# Substitutions in a minibinder against a Clostridium MOSC domain-containing protein

The target is a MOSC domain-containing protein from Clostridium.

Target sequence: MGAVVRELYVFRQRGQPGEAVESAWFRRGIGMEGDRHAAGGERQTSLLAGETRDWMEKQTEPGLCFRRYKANLITEGIDTTQLNTGDLLAAGGAVFRVSGYGKKCFPECIYHEKGVFCRLSAGAIFLEVIRDGYVSVSDEIMKLNKKEEL

Starting binder sequence: NNLRRKRRVLDDMIAYGRRLVERYIDSPREREILRDNLAQIHRVVRRWIRRMNARQHDEYMEELLGFILWMIFLGGDF

Here is the predicted structure of the unmutated complex.
């Protein structure tokens, strides 16, 4: 089964909820057009595995980040635990490079205190856009396989 | 003796955070989230401070205040 872009969100202003969109232009080296984080750098674009969001929503006692974590792309079928910095993802006309994992864990969080694994720590990643393109809801998203270069 | 003081300082800090949320956060949803986060921080940290000496406690309270302020006013970033 192929992986897909489940949802897209643009965040226009700090402190405001994201706006769900059907498609968006991603600009090489900058990020999602219209998004406040689209200023280049390692955090220019964000992805949250939809399975991780689903898991977070089922927890009776949420962690400190669960209801405030924001992401431009929500995916279905991407296993973010198998991604490493430098890996490439293609979606629609755009190509992204994984630049890092999500926010660091805070010791004041109940998940840290109880020693319980928090799936957000591996379910959220940052991306850099390396090829311009439109991405739409339901577009396939896939990891590009570098083994073909060997 | 030291535990009662440490708890009072923590309780006052959390109460201060709650006042900031009610005064400056307009979104009902964001207020609910921040209230819950402050309550979680309170429960977790209240257990920790039992093990801290006075110096550790004072240093941590400064860090905790910074974290609370960041969470309330600046925690909308990724």
């Amino acid at each position: 089964m192929g992986a897909v872009v489940r949802e897209l969100y643009v965040f226009r202003q700090r402190g405001q909820p994201g706006e769900a969109v059907e498609s968006a232009w991603f600009r090489r080296g900058i990020g999602m057009e219209g998004d406040r984080h689209a200023a280049g750098g390692e955090r220019q674009t964000s992805l949250l595995a939809g399975e991780t969001r689903d898991w977070m929503e089922k927890q009776t006692e949420p962690g400190l980040c669960f209801r405030r974590y924001k992401a431009n792309l929500i995916t279905e079928g991407i296993d973010t635990t198998q991604l490493n910095t430098g890996d490439l993802l293609a979606a629609g006309g755009a190509v992204f490079r994984v630049s890092g994992y999500g926010k660091k864990c805070f010791p004041e969080c109940i998940y840290h205190e109880k020693g319980v694994f928090c799936r957000l720590s591996a379910g959220a990643i940052f991306l850099e856009v390396i090829r311009d393109g439109y991405v739409s809801v339901s577009d396939e998203i896939m990891k590009l396989n570098k083994k073909e270069e060997l | 003796n030291n535990l009662r003081r440490k708890r009072r300082v923590l309780d006052d800090m959390i109460a201060y955070g709650r006042r900031l949320v009610e005064r400056y956060i307009d979104s009902p949803r964001e207020r609910e989230i921040l209230r819950d986060n402050l309550a979680q921080i309170h429960r977790v940290v209240r257990r920790w401070i039992r093990r801290m000496n006075a110096r550790q406690h004072d240093e941590y309270m400064e860090e905790l205040l910074g974290f609370i302020l960041w969470m309330i006013f600046l925690g909308g970033d990724f």

Every structure and outcome below reflects a computed view of the interface, not a laboratory measurement.

## R47→Y

In the starting design, the first incumbent, binder R47 on helix 2 forms a salt bridge with target E113. Computationally, the variant carrying R47→Y binds comparably to the incumbent, which stays. Tyrosine only grazes E113, suggesting that this salt bridge is dispensable.

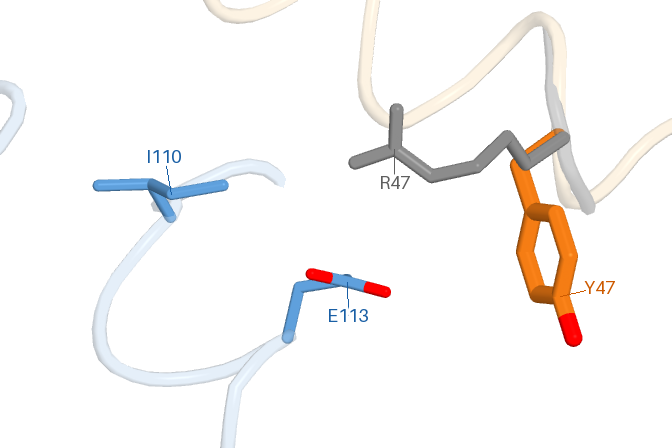
R47→Y beside target I110 and E113, with the old side chain gray, the new one orange and target residues blue. Dashes in these pictures mark polar contacts in a single prediction; only those that persist from model to model count as bonds in the text.

## R43→P/F78→Q

Binder R43 on helix 2 pairs with target E61, while the terminal F78 rests against target F11, H37, S46, K70, A71 and F126. The predicted binding outlook is strongly negative. The variant has no reliable placement. Proline may disrupt the helix and glutamine may weaken terminal packing, but their effects cannot be separated.

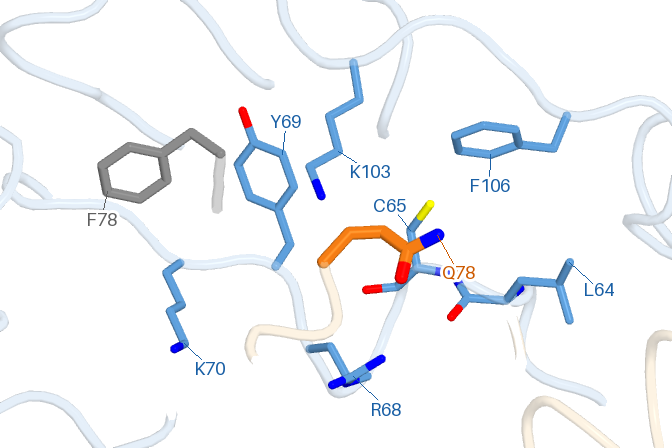
F78→Q, overlaid on the earlier pose, near target K70, K103 and F106.

## V44→Y/D77→Y

Binder V44 on helix 2 touches target E108 and E113, and D77 in the terminal loop forms salt bridges with target R14 and R36. Prediction places the variant far below the incumbent. Its binding position is uncertain, perhaps because tyrosine crowds the space valine fills or because the loop loses its charge pairing.

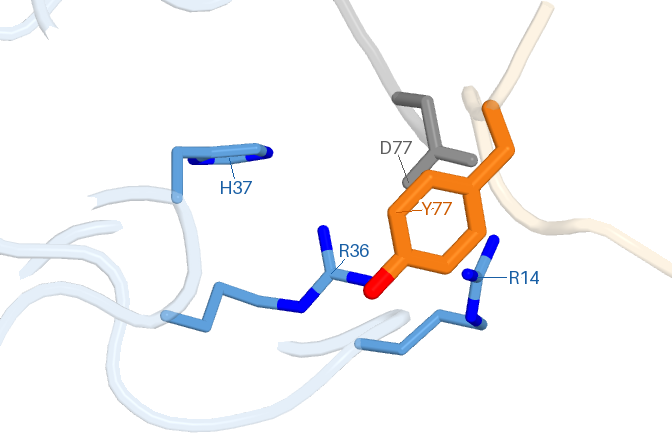
D77→Y, overlaid on the earlier pose, near target R14, R36 and H37.

## N37→F/W70→D

Binder N37 on helix 2 lies against target L64 and hydrogen-bonds to its backbone; W70 on helix 3 contacts target F106. These substitutions are expected to make binding far inferior. No dependable complex emerges. Phenylalanine cannot supply the hydrogen bond, and aspartate poorly suits an aromatic neighbor, so either could contribute.

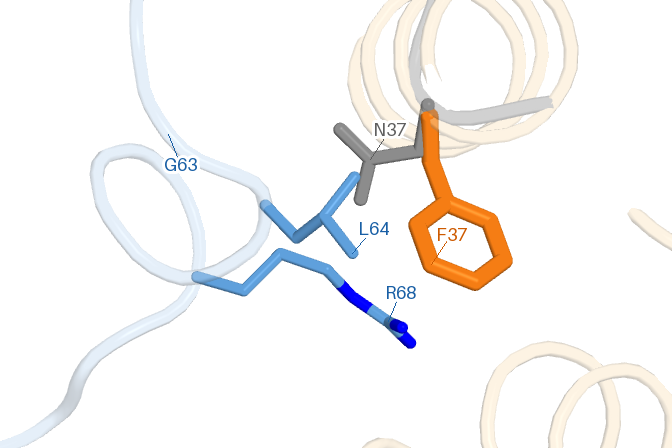
N37→F, overlaid on the earlier pose, near target G63, L64 and R68.

## D36→I/I72→V/L74→F/D77→E

Binder D36 on helix 2 pairs with target R67, and D77 with target R14 and R36. On helix 3, I72 and L74 brush target R68 and R14, respectively. As modeled, the combination appears to impair binding.

I36 touches R67 without a salt bridge, V72 has no steady contact, and the F74 backbone hydrogen-bonds to R14. E77 pairs with target R36 and K70 and hydrogen-bonds to H37. These gains may be outweighed by the lost R67 bridge and reduced packing at binder L64 and F78.

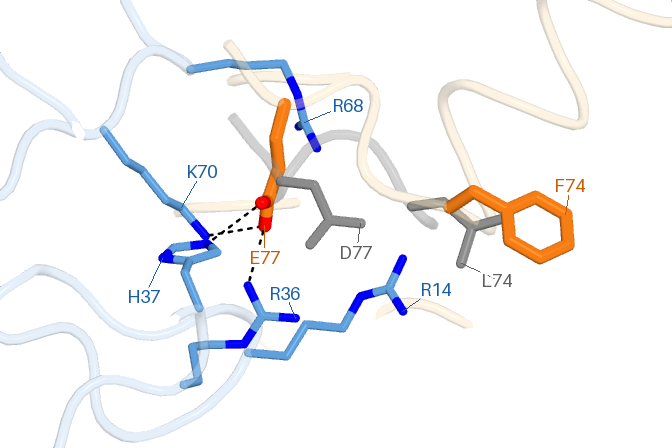
D77→E and L74→F with target R14, R36, H37 and K70.

## Q40→Y

Binder Q40 on helix 2 hydrogen-bonds to the backbones of target P62 and I110 and nestles against target L64 and I110. Computationally, Q40→Y binds much less favorably than the incumbent. The variant cannot be placed reliably, probably because a rigid ring cannot reproduce the amide's links to both stretches of backbone.

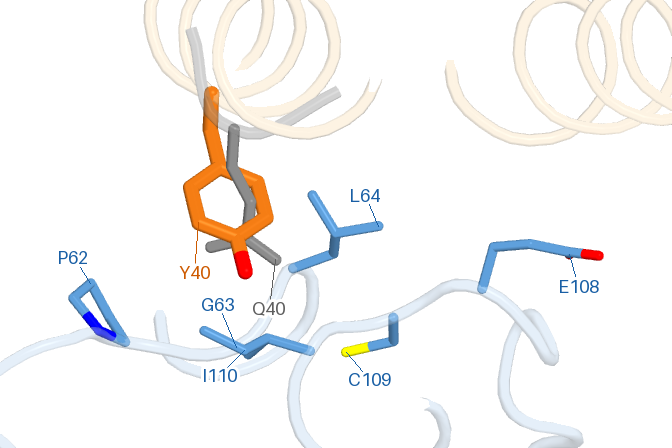
Q40→Y with target P62, L64 and I110.

## F78→Y

Binder F78 ends the chain among target F11, H37, S46, K70, A71 and F126. The predicted outlook for F78→Y is positive, and this variant becomes the incumbent. Y78 retains packing with H37 and F126 and makes a backbone hydrogen bond to target K103, while binder D77 gains one to H37. The more polar ring may reseat the tail in a way that allows these bonds.

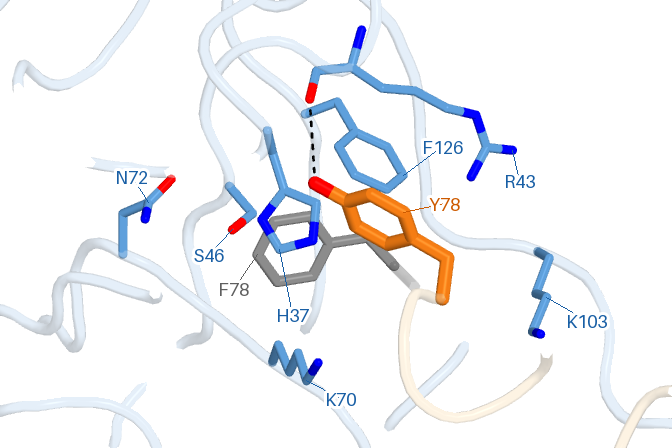
F78→Y with target H37, K103 and F126.

## E30→K

Binder E30 on helix 2 forms a salt bridge with target R68. Prediction ranks E30→K far below the incumbent. No trustworthy arrangement results, consistent with the charge reversal turning attraction to R68 into repulsion.

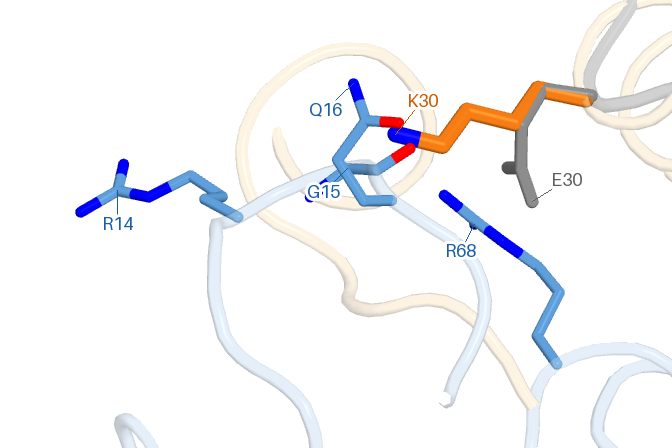
E30→K, overlaid on the earlier pose, near target R14, G15 and R68.

## Q40→E/I41→L/V44→E/D77→Y

On binder helix 2, Q40 bonds to the target backbone, I41 touches target L64 and E108, and V44 touches target E108, I110 and E113. Binder D77 engages target R14, R36 and H37. The variant is expected to bind far less well than the incumbent. It lacks a credible placement; new negative charges near E108 and E113 are one plausible cause.

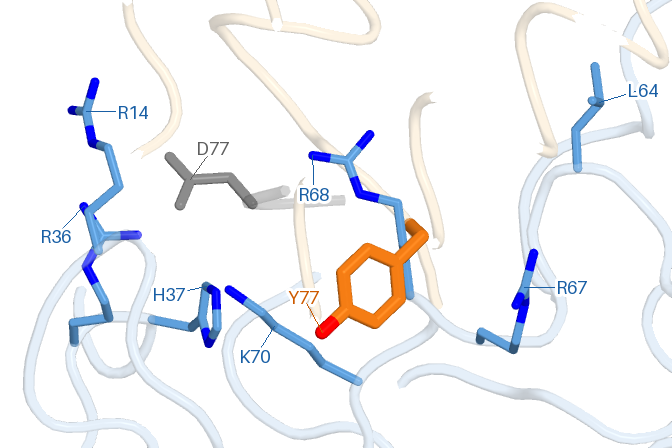
D77→Y, overlaid on the earlier pose, near target R14, R36 and H37.

## R29→Q/Q40→P

Binder R29, early in helix 2, hydrogen-bonds to the backbone of target R67, as Q40 does to target P62 and I110. The modeled pair appears to impair binding severely. The docking geometry is unresolved. Proline removes the Q40 amide and may kink the helix, although R29→Q could also contribute.

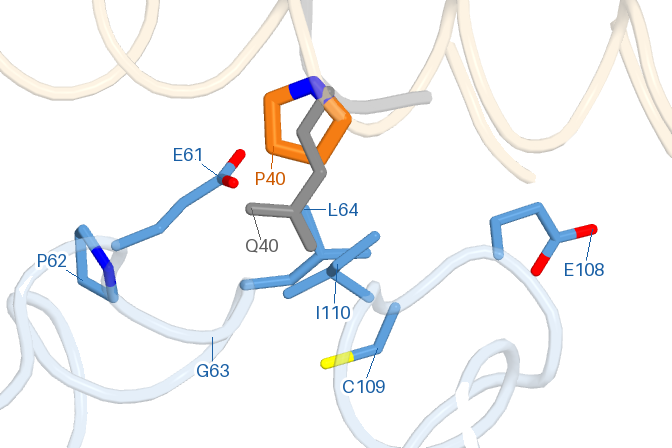
Q40→P, overlaid on the earlier pose, near target P62, L64 and I110.

## M71→E

Binder M71 on helix 3 makes a backbone hydrogen bond to target R68. Computationally, M71→E binds far less favorably than the incumbent. Glutamate keeps that bond and even adds a salt bridge to R68, while binder Y60 loses packing against target E108. The contacts do not readily explain so large a drop; partly burying a charge near target L64 may be costly.

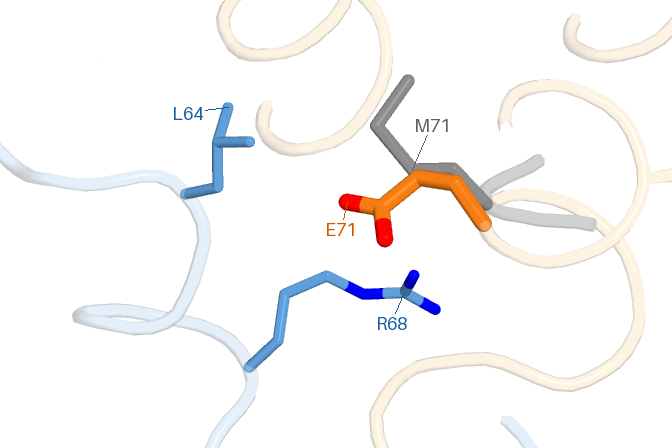
M71→E with target L64 and R68.

## I33→D/Q40→W

Binder I33 on helix 2 lies against target R67 and R68, and Q40 links target P62 and I110. The computed outlook is sharply negative. No convincing complex forms. Aspartate may sacrifice nonpolar packing along the arginines despite its complementary charge, and tryptophan may be too large for the glutamine site.

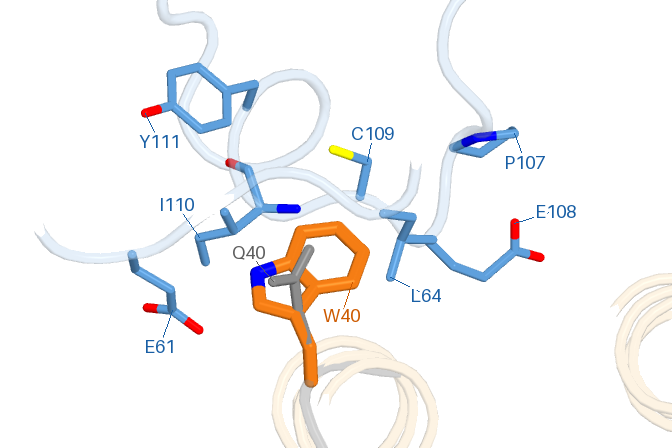
Q40→W, overlaid on the earlier pose, near target L64, E108 and I110.

## E30→L/R43→A/L64→E/Y78→E

Binder E30 and R43 pair with target R68 and E61, respectively. Binder L64 on helix 3 touches target E108, and Y78 contacts target H37, K103 and F126. Prediction puts this variant far behind the incumbent. Its placement is unreliable, plausibly reflecting some mix of lost salt bridges, lost ring packing and repulsion from E108.

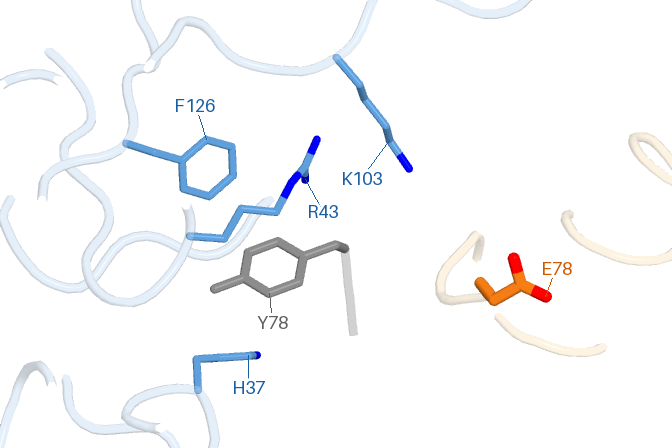
Y78→E, overlaid on the earlier pose, near target H37, K103 and F126.

## Y78→Q

Binder Y78 leans on target H37 and F126, with a backbone hydrogen bond to target K103. Y78→Q is expected to make binding inferior to the incumbent's. Glutamine still touches H37 and F126, and contacts target K70 and bonds to its backbone, but the K103 bond is absent. A small polar amide probably fills this site less well than a ring.

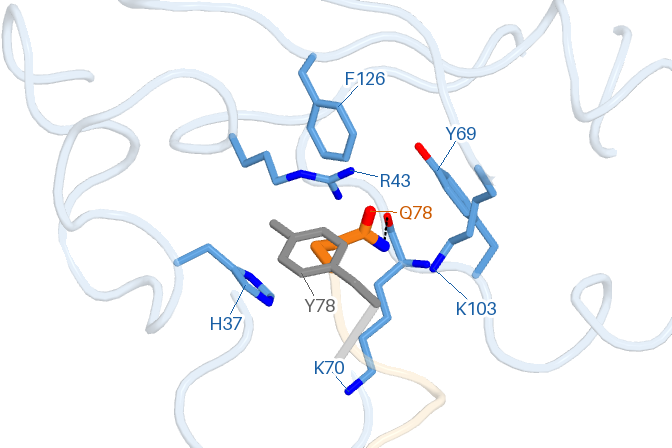
Y78→Q with target H37, K70, K103 and F126.

## Q40→I/D77→W

Binder Q40 bonds to target P62 and I110, while D77 engages target R14, R36 and H37. In the model, the pair appears to weaken binding greatly.

I40 keeps only its contact with target L64. W77 lies against target H37, S46, K70 and F126 and bonds to the backbone of target R43. The binder shifts, bringing helix 2 against target F106 and breaking the bridge to target E61. Losing the Q40 hydrogen bonds may permit this slippage, though neither substitution is isolated.

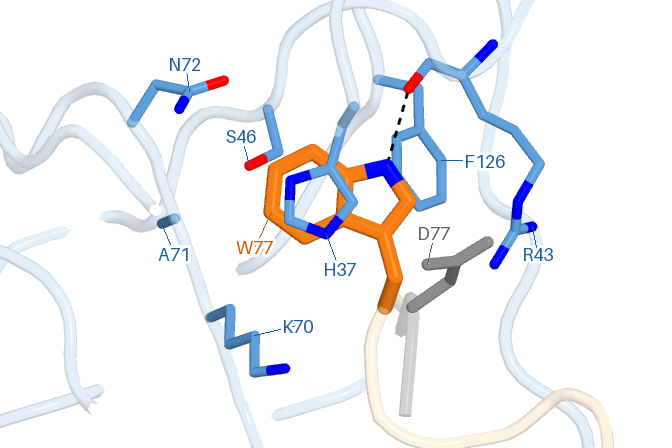
D77→W with target H37, R43, K70 and F126, the old binder overlaid on the new pose.

## N37→T/Y78→N

Binder N37 bonds to the backbone of target L64, and Y78 contacts target H37, K103 and F126. Computationally, this variant compares very unfavorably with the incumbent. No binding mode is well defined. Threonine may fall short of the backbone, and asparagine may offer too little packing surface.

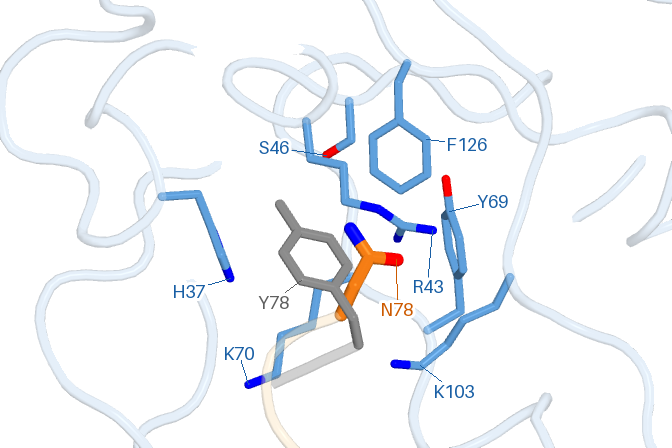
Y78→N with target H37, K103 and F126.

## E32→S

Binder E32 on helix 2 makes only glancing contact with target R67. The predicted outlook for E32→S is neutral, and the incumbent stays. Serine hydrogen-bonds to R67, but the tail loses its backbone bonds to target H37 and K103, so the changes may offset each other.

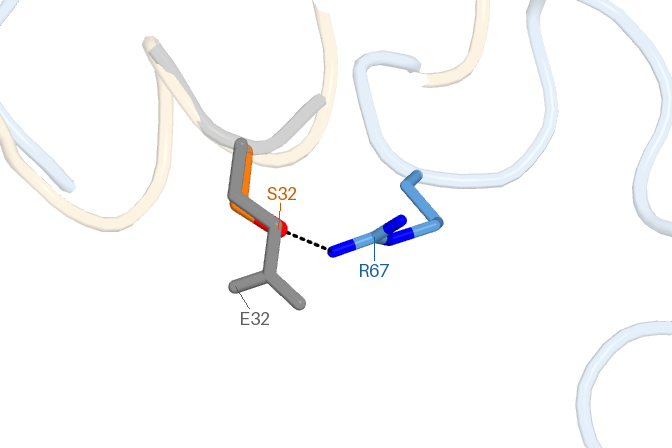
E32→S with target R67.

## W48→R/D77→G

Binder W48 on helix 2 rests against target P107 and E108; D77 pairs with target R14 and R36 and bonds to H37. Prediction places the variant above the incumbent, and both substitutions carry forward.

R48 touches P107, hydrogen-bonds to its backbone and forms a salt bridge with target E113. G77 merely skims target R68 and K70. Binder Y60 loses packing with E108, and Y78 its bond to target K103. Arginine plausibly suits the acidic patch and glycine may relax the tail, but neither can be credited alone.

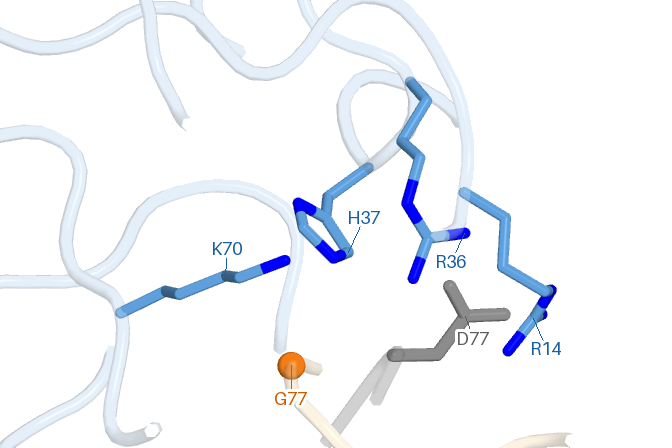
D77→G with target R14, R36, H37 and K70.

## R29→Y/R48→M/G76→D/Y78→M

Binder R29 bonds to the backbone of target R67, and R48 engages target P107 and E113. In the tail, G76 makes a backbone bond to target K70, while Y78 now contacts target H37, R43, Y69, K103 and F126. The variant is expected to bind better than the incumbent and replaces it.

Y29 lies against target Q16 and P17, and M48 retains contact with P107. D76 forms salt bridges with target R36 and K70, touches R14 and bonds to the G15 backbone. M78 meets target R68 and F106 and makes a backbone bond to K103. Binder S27, V45 and F73 gain contacts with target G15, E108 and R14, respectively. An acid in the basic patch and broader packing may explain the gain, though individual contributions are unknown.

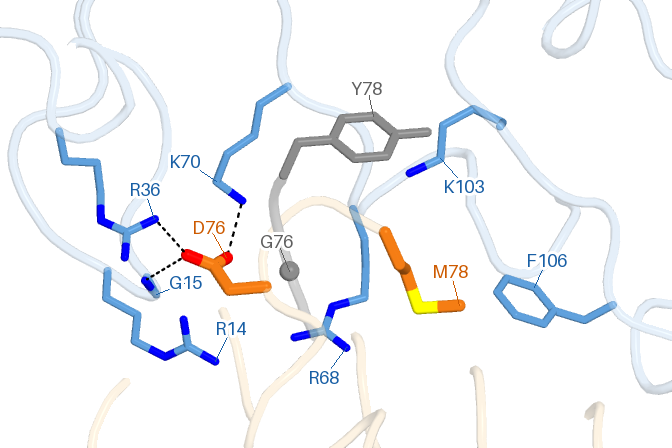
Y78→M and G76→D with target R36, R68, K70, K103 and F106, the old binder overlaid on the new pose.

## Final design and target preferences

The best design carries R29→Y/W48→M/G76→D/D77→G/F78→M relative to the start and is predicted to bind far better, with a confidently modeled interface.

Final sequence: NNLRRKRRVLDDMIAYGRRLVERYIDSPYEREILRDNLAQIHRVVRRMIRRMNARQHDEYMEELLGFILWMIFLGDGM

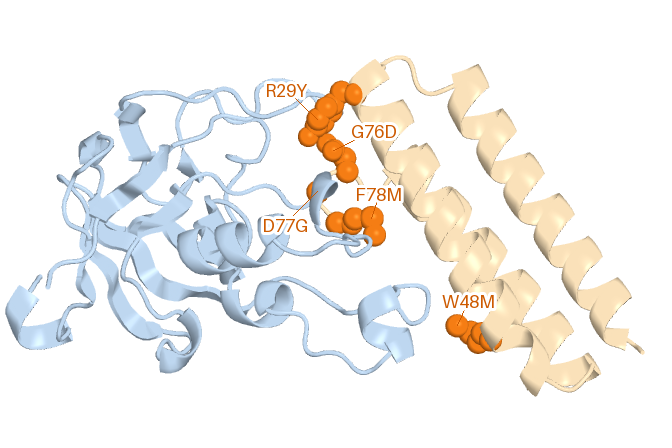
The final complex, with the target pale blue, the binder pale orange and side chains that differ from the start as orange spheres.

The predictions favor a binder that keeps an acid at position 30 facing target R68, glutamine at 40 linking the target backbone at P62 and I110, and methionine rather than an acid at 71. Single substitutions support each of these. Combined substitutions suggest, less directly, keeping the binder's N37 amide, the D36 and R43 salt bridges, and nonpolar side chains at 33, 41, 44, 64 and 70. Binder positions 32 and 47 tolerate the replacements tried.

In the binder's tail, the predictions favor tyrosine over phenylalanine or glutamine at 78, or methionine there in combination with D76, G77, Y29 and M48. That combination presents an acid to target R36 and K70 and packing surfaces to target P17, F106 and P107. They disfavor charge reversal at 30, the replacements tried at 40, and variants that put proline in helix 2 or acids beside target E108. An added salt bridge does not by itself ensure better predicted binding.